# Side-chain substitutions in a minibinder against a DUF4097 family protein

The target was a DUF4097 family beta strand repeat-containing protein from Gammaproteobacteria, possibly a single domain of it.

Target sequence: MRIQQRRGERMQIKTKDGQININGRVFKGTHITIRDGEIIVDGVIQDGDPLSDLNVTIHGDVERIETTAGKVTANRAGSIRTKSGDVECGDVSGDVKTMSGDIECGAVGGGVETMSGDIRHR

Starting minibinder, 91 residues: EKFKFPFKKEGGMEVKVDGNEYIRVDIMPFGSLVVVEIILPSGKRFFVDYDLDDGKYYVEDKKNKPVTDVKVTVEYDKDTEEFEFDIEDLN

Backbone model:
Amino acid sequence: MRIQQRRGERMQIKTKDGQININGRVFKGTHITIRDGEIIVDGVIQDGDPLSDLNVTIHGDVERIETTAGKVTANRAGSIRTKSGDVECGDVSGDVKTMSGDIECGAVGGGVETMSGDIRHR
Amino acid sequence: EKFKFPFKKEGGMEVKVDGNEYIRVDIMPFGSLVVVEIILPSGKRFFVDYDLDDGKYYVEDKKNKPVTDVKVTVEYDKDTEEFEFDIEDLN
Repeated sequence: MRIQQRRGERMQIKTKDGQININGRVFKGTHITIRDGEIIVDGVIQDGDPLSDLNVTIHGDVERIETTAGKVTANRAGSIRTKSGDVECGDVSGDVKTMSGDIECGAVGGGVETMSGDIRHR
Repeated sequence: EKFKFPFKKEGGMEVKVDGNEYIRVDIMPFGSLVVVEIILPSGKRFFVDYDLDDGKYYVEDKKNKPVTDVKVTVEYDKDTEEFEFDIEDLN
């Protein structure tokens, strides 16, 4: 059997509260998982077309951002890990790591690590 | 070229090839998906995403699209927690 490229973007975001905008759709919840085009909010699978080129805006603070692709915008963050996704946010209390994505943020309380991405921080 | 990369290594690693050239490798898990970034001496860069749940893997660019200018074989030994890569640059 030939390998199928049905692996969508993988993203896990844990928020404290607030609204999450994913490609223009608004969700409310604290634990958001996106896997193989499917959105899961607080354990509940959401209806809709499969998503690609994710653009996620959290209107509030996040505890954790983990993403393989796409773009995430948030206020303050606890920690950030990305494969090739881009992240824009304020201060990060913990660690920031990317493989090849770009991260722009405020002060970082933990470690900052990248292989080929750019991390701009105060 | 063939090389081994232990799964529990954090940070990047350089694997020496002919002359003073290196392959750069980094590893980051996202749940059961283990993502390995590889940068060849030619400057080609790609990811190998290996799913520990089913043992399937994907060779992709940073947009998660298939990469066809390299041939990659990867095996994972769960007893030693090591990946073994065989990479052929197709130009």

The site spanned target strands and loops, with a basic patch (Arg7, Arg10, Arg81, Lys83, Lys97) beside Met99 and Met115. The binder faced it mainly with strands 3 to 6. All structures were computed, and every binding effect is a prediction rather than a measurement.

## The central strands and their periphery

In step 1, the M28Y/L33Y/P66L mutant was predicted to bind far less avidly than the starting design. Binder Met28 had lain against target Arg81, Lys97, Thr98 and Met99, and Leu33 against target Arg10, while loop residue Pro66 had no stable partner. The variant could not be placed reliably. Rigid tyrosine rings may have fitted poorly where flexible aliphatic chains had sat.

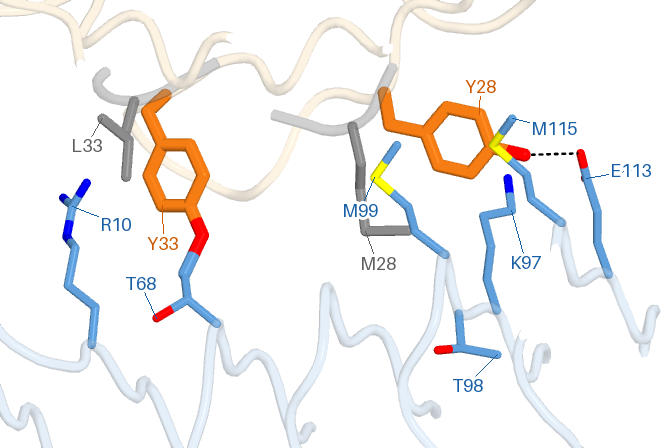
M28Y/L33Y near target Arg10, Lys97 and Met99, with old side chains gray, new ones orange and target residues blue. Dashes in these pictures mark polar contacts in a single prediction; only those that persist from model to model count as bonds in the text.

In step 2, the K56E/N64Q variant bound about as well as the starting design in the model. Binder position 56, on strand 6, made no lasting contact either way. Loop residue Asn64 had hydrogen-bonded to target Lys83, which Gln64 only grazed, suggesting that this bond was dispensable. Neither substitution was kept.

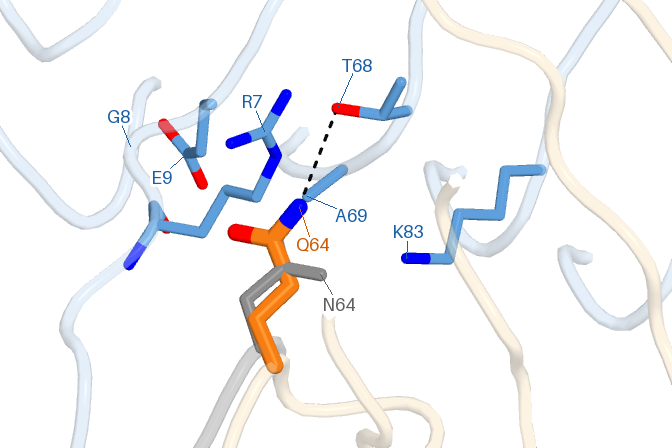
N64Q beside target Arg7, Glu9 and Lys83.

Step 3 introduced F30H/V36A, and the predicted hold became far looser. Binder Phe30 had nestled among target Glu66, Thr68, Thr82 and Lys83, whereas Val36 only brushed target Met99. No dependable complex emerged. Loss of the nonpolar ring seemed the likelier cause, although removing part of Val36 could have weakened strand 4.

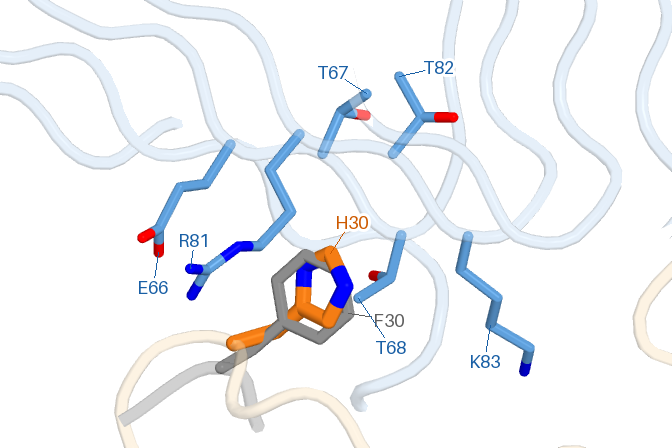
F30H among target Glu66, Thr68, Thr82 and Lys83.

Step 4, R24Y/D49Y, gave a severely impaired binder by prediction. Binder Arg24 had rested on target Met115 and hydrogen-bonded to its backbone, and Asp49 had formed a salt bridge with target Lys83. The binding mode became uncertain. Tyrosine supplies neither charge, so either replacement could have been responsible.

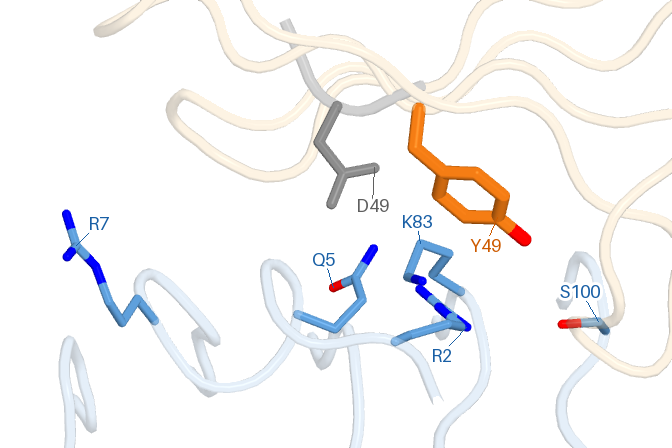
D49Y near target Arg7 and Lys83.

## The methionine patch and the Arg10 flank

In step 5, the E37M/K71E mutant was expected to bind more avidly than the starting design, and became the current lead. On binder strand 4, Glu37 had touched target Met99 and Met115 and hydrogen-bonded to Ser116. Met37 gave up that bond, retained the methionine contacts and reached target Ser100. Binder Ser32 also gained a hydrogen bond to target Arg10. A nonpolar chain plausibly suited the methionines better than a carboxylate. Position 71 stayed off the interface, but its added negative charge may have complemented the basic site.

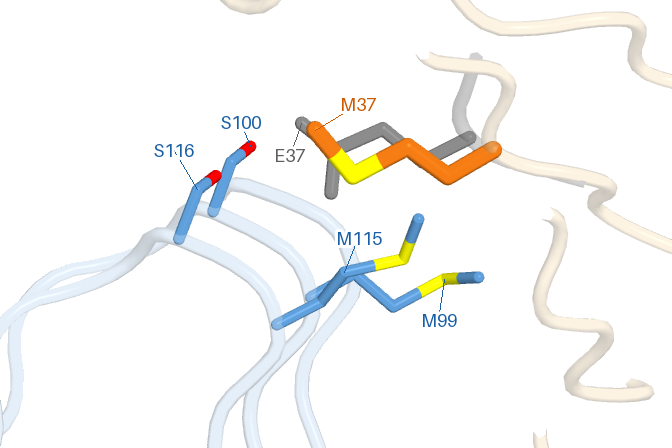
E37M against target Met99, Ser100, Met115 and Ser116.

In step 6, the L33I/F47G/Y58W variant was predicted to bind far worse than the current lead. Binder Leu33 had contacted target Arg10, Phe47 had covered target Lys83 and Met99, and Tyr58 had leaned on target Arg6 and Arg7. No trustworthy pose was obtained. Glycine removed an entire ring and tends to destabilize strands, making F47G a plausible but unproven cause.

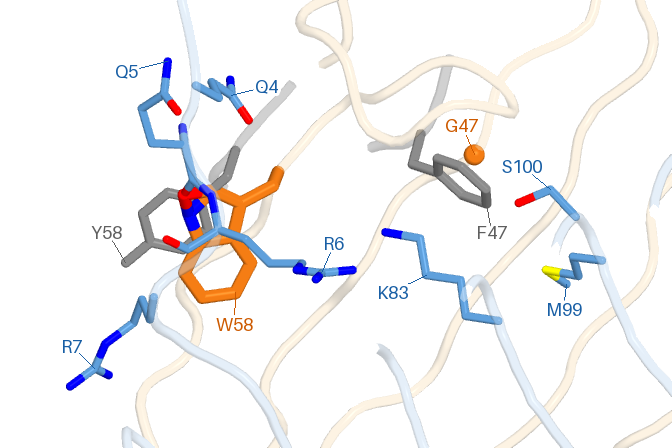
F47G/Y58W near target Arg6, Arg7, Lys83 and Met99.

Step 7 introduced L33K/D51A, which loosened the modeled hold. Binder Lys33 hydrogen-bonded to the backbone of target Glu9 instead of lying along Arg10, and Ala51 could not keep the salt bridge from Asp51 to that arginine. Binder Phe30 and Ser32 also lost hydrogen bonds to it. A new bridge from binder Glu10 to target Arg81 apparently did not compensate.

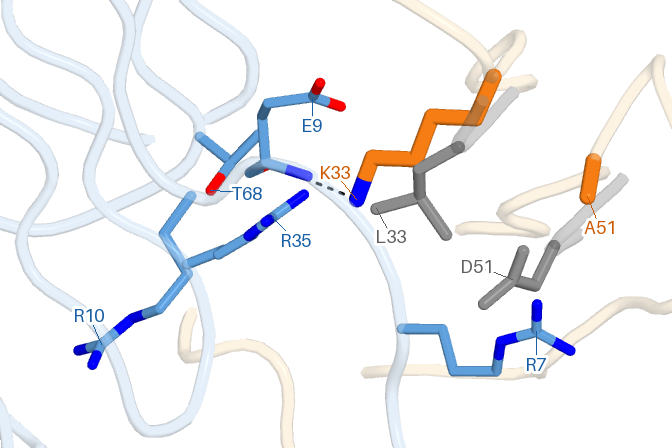
L33K/D51A beside target Glu9 and Arg10.

Step 8, V25T/M37G/I39D, yielded a binder predicted to be impaired. Binder position 25 remained marginal to target Met115. Gly37 scarcely reached the target methionines that Met37 had covered, and Asp39 put a charge against Met115 in place of isoleucine. Both changes probably left this hydrophobic patch poorly matched.

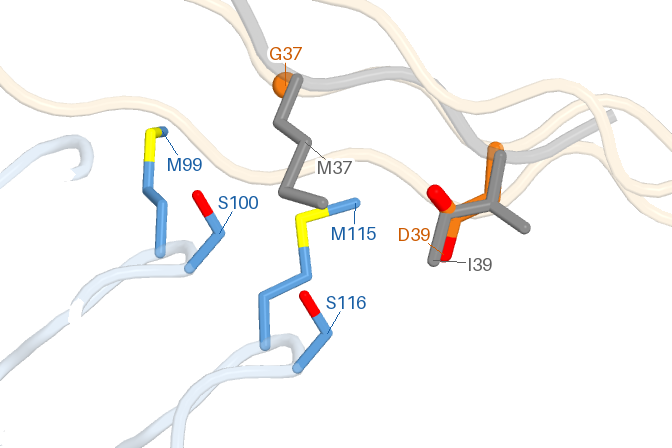
M37G/I39D facing target Met99 and Met115.

## Strand 6 and the adjoining loop

In step 9, the Y58L/V59Y mutant was expected to bind less avidly than the current lead. Binder Tyr58 had lain against target Arg6 and Arg7, whereas Leu58 met Gln5 and Arg6. Position 59 made no persistent contact in either form. Aromatic rings stack well with arginine, which may explain the cost of leucine.

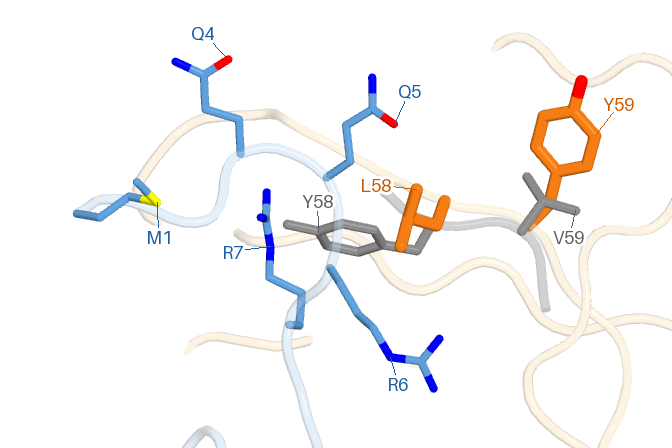
Y58L/V59Y near target Gln5, Arg6 and Arg7.

In step 10, the I27S/P29R/N64G variant and the current lead bound about equally well in the model. Binder position 27 stayed peripheral, and Arg29 preserved the backbone hydrogen bond from Pro29 to target Arg81, an interaction needing no particular side chain. Gly64 lost the hydrogen bond to target Lys83, again with little apparent cost. The lead was unchanged.

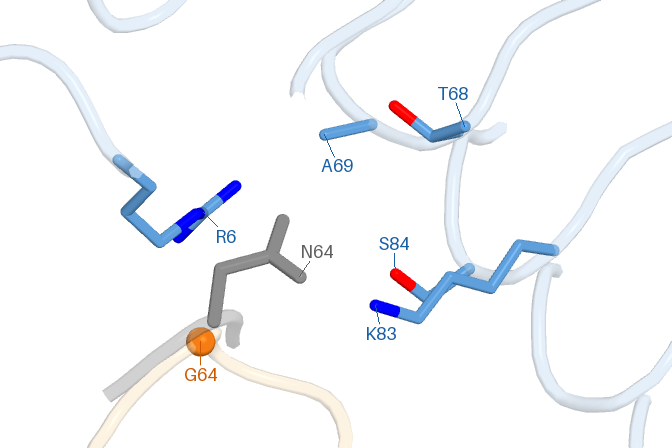
N64G near target Arg6 and Lys83.

With R24Y/L33I/N64D in step 11, the predicted hold was far looser. Binder Tyr24 lost hold of target Met115, Ile33 made only glancing contact with target Arg10, and the bridge from binder Asp51 to that arginine disappeared. Asp64 gained a salt bridge to target Lys83, which apparently could not offset the losses at both ends of the site.

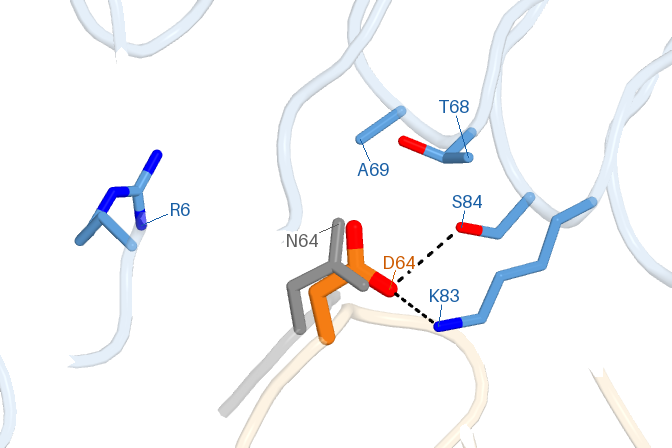
N64D beside target Lys83 and Ser84.

Step 12, D51E/E60I/N64Q, gave a binder predicted to be improved, and it became the current lead. Binder Glu51 maintained the salt bridge to target Arg10 with a longer chain, and Phe30 now rested against that arginine, although Phe30 and Ser32 lost their hydrogen bonds to it. Ile60 and Gln64 surrendered a salt bridge and a hydrogen bond, respectively, to target Lys83, which remained paired with binder Asp49. Less burial of polar groups may have helped, but the contacts did not clearly explain the gain.

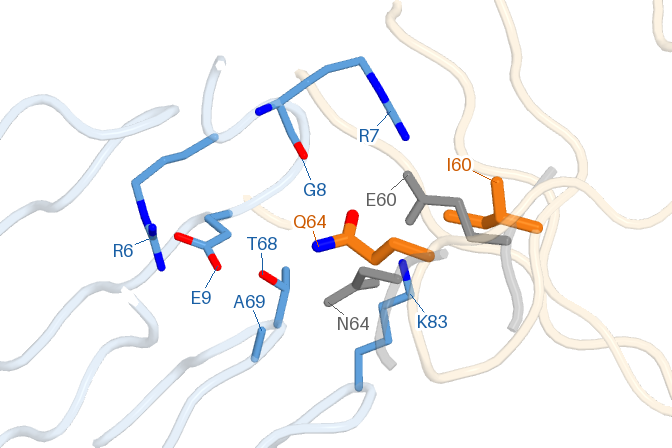
E60I/N64Q near target Arg7 and Lys83.

## Strands 3 and 4 and a neighboring loop

In step 13, the P29Q/M37L mutant was predicted to bind less avidly than the current lead. Binder Gln29 kept the backbone bond to target Arg81, and Leu37 still touched target Met99 and Met115, but binder Met28 lost contact with Arg81. These small differences offered little explanation. Branched leucine may have fitted less well than methionine.

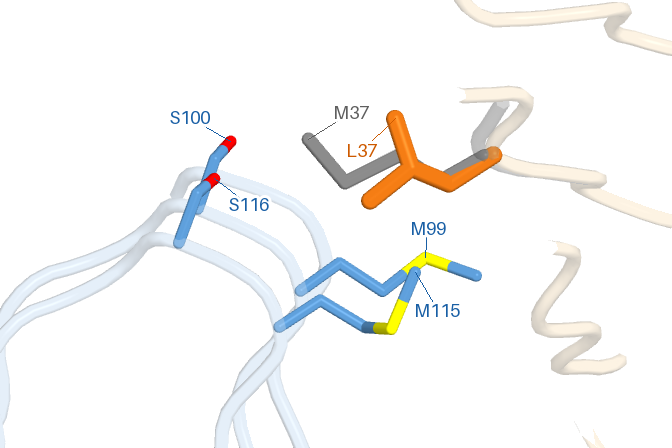
M37L against target Met99 and Met115.

In step 14, the V25A/F30L variant bound far worse than the current lead in the model. Binder position 25 still only skimmed target Met115. Leu30 retained target Glu66 and Thr68 and reached Arg81, but lost Arg10, Thr67, Thr82 and Lys83, and the binder shifted despite gaining salt bridges elsewhere. Together with step 3, this suggested that the site needed a broad, nonpolar ring.

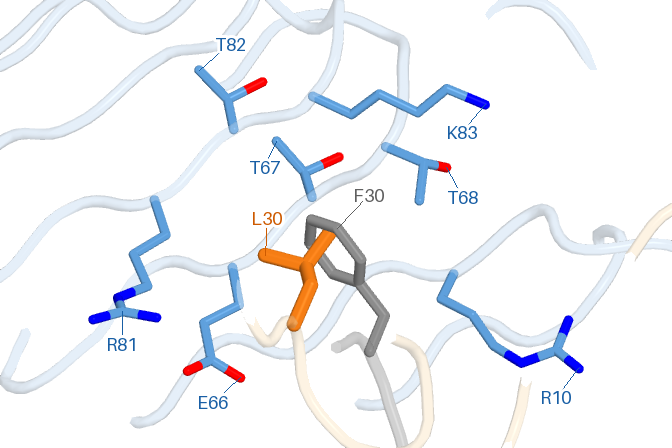
F30L among target Arg10, Glu66, Thr68, Arg81 and Lys83.

Step 15 introduced R24I/I27N/V35W, and the expected hold became far looser. Binder Arg24 had contacted target Met115, Ile27 had been peripheral, and Val35 had sat against target Lys83 and Met99. The complex could not be modeled with confidence. Tryptophan may have overfilled the central space occupied by valine, although the other substitutions could also have contributed.

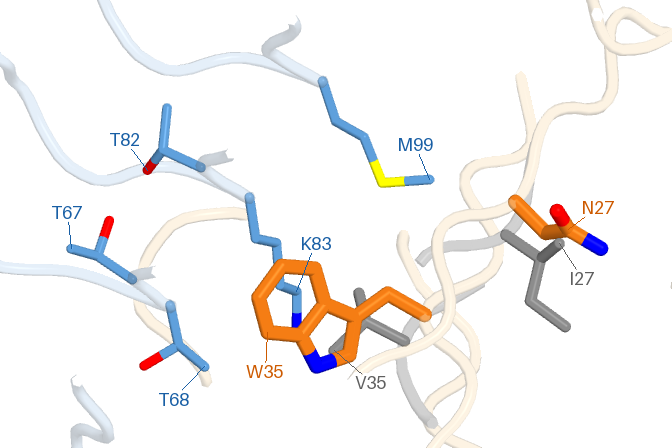
I27N/V35W near target Lys83 and Met99.

Step 16, K9L/G12I, produced an impaired binder by prediction. Neither binder loop position had engaged the target consistently. Leu9 still did not, while Ile12 reached target Glu113 and Met115, and binder Asp49 lost a salt bridge to target Arg7. The loop may have needed glycine's conformational freedom more than added contact.

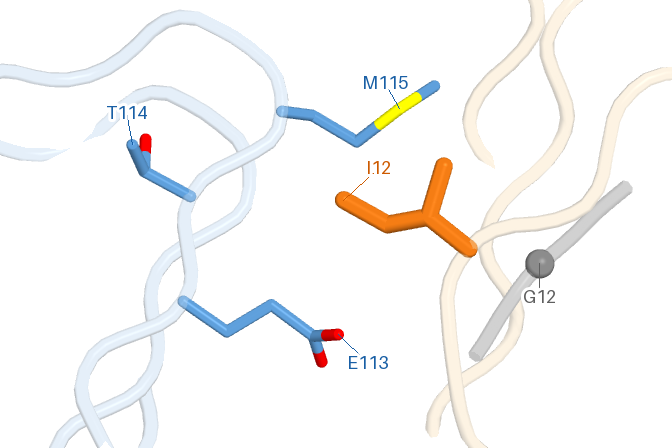
G12I beside target Glu113, Thr114 and Met115.

## The complete interface

The best design was the lead from step 12, carrying E37M/D51E/E60I/N64Q/K71E. It was predicted to bind far better than the starting design, with a confidently modeled interface.

Final sequence: EKFKFPFKKEGGMEVKVDGNEYIRVDIMPFGSLVVVMIILPSGKRFFVDYELDDGKYYVIDKKQKPVTDVEVTVEYDKDTEEFEFDIEDLN

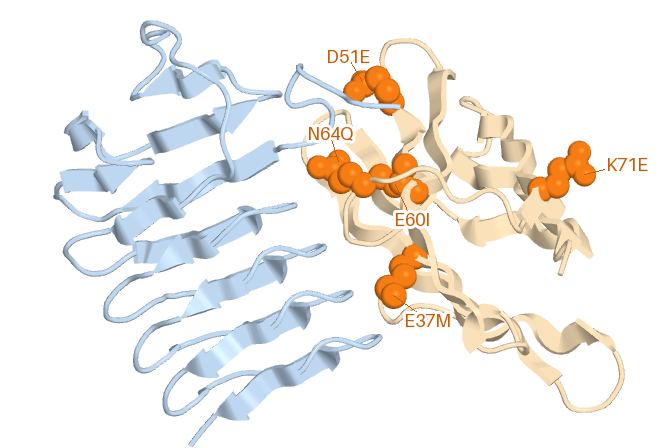
The final complex, with the target pale blue, the binder pale orange and side chains that differ from the start shown as orange spheres.

Substitutions were always made in groups, so individual preferences remain inferences. The predictions favored a nonpolar binder center: Phe30 beside target Thr68 and Lys83, flexible Met28 along Arg81 and Lys97, compact Val35 and aromatic Phe47 over Lys83 and Met99, and Met37 and Ile39 on the methionine patch. At the edges, they favored keeping binder Arg24 against target Met115, Leu33 against Arg10 and Tyr58 against Arg7.

The favored design met the target's basic residues with acids, pairing binder Asp26 with target Lys97, Asp49 with Arg7 and Lys83, and Glu51 with Arg10. Binder positions 60 and 64 did not need polar bonds to target Lys83. The predictions argued against enlarging binder positions 28 and 35, replacing Phe30 or loop residue Gly12, stripping side chains from the center, or placing acids at positions 37 and 39 against the target's methionines.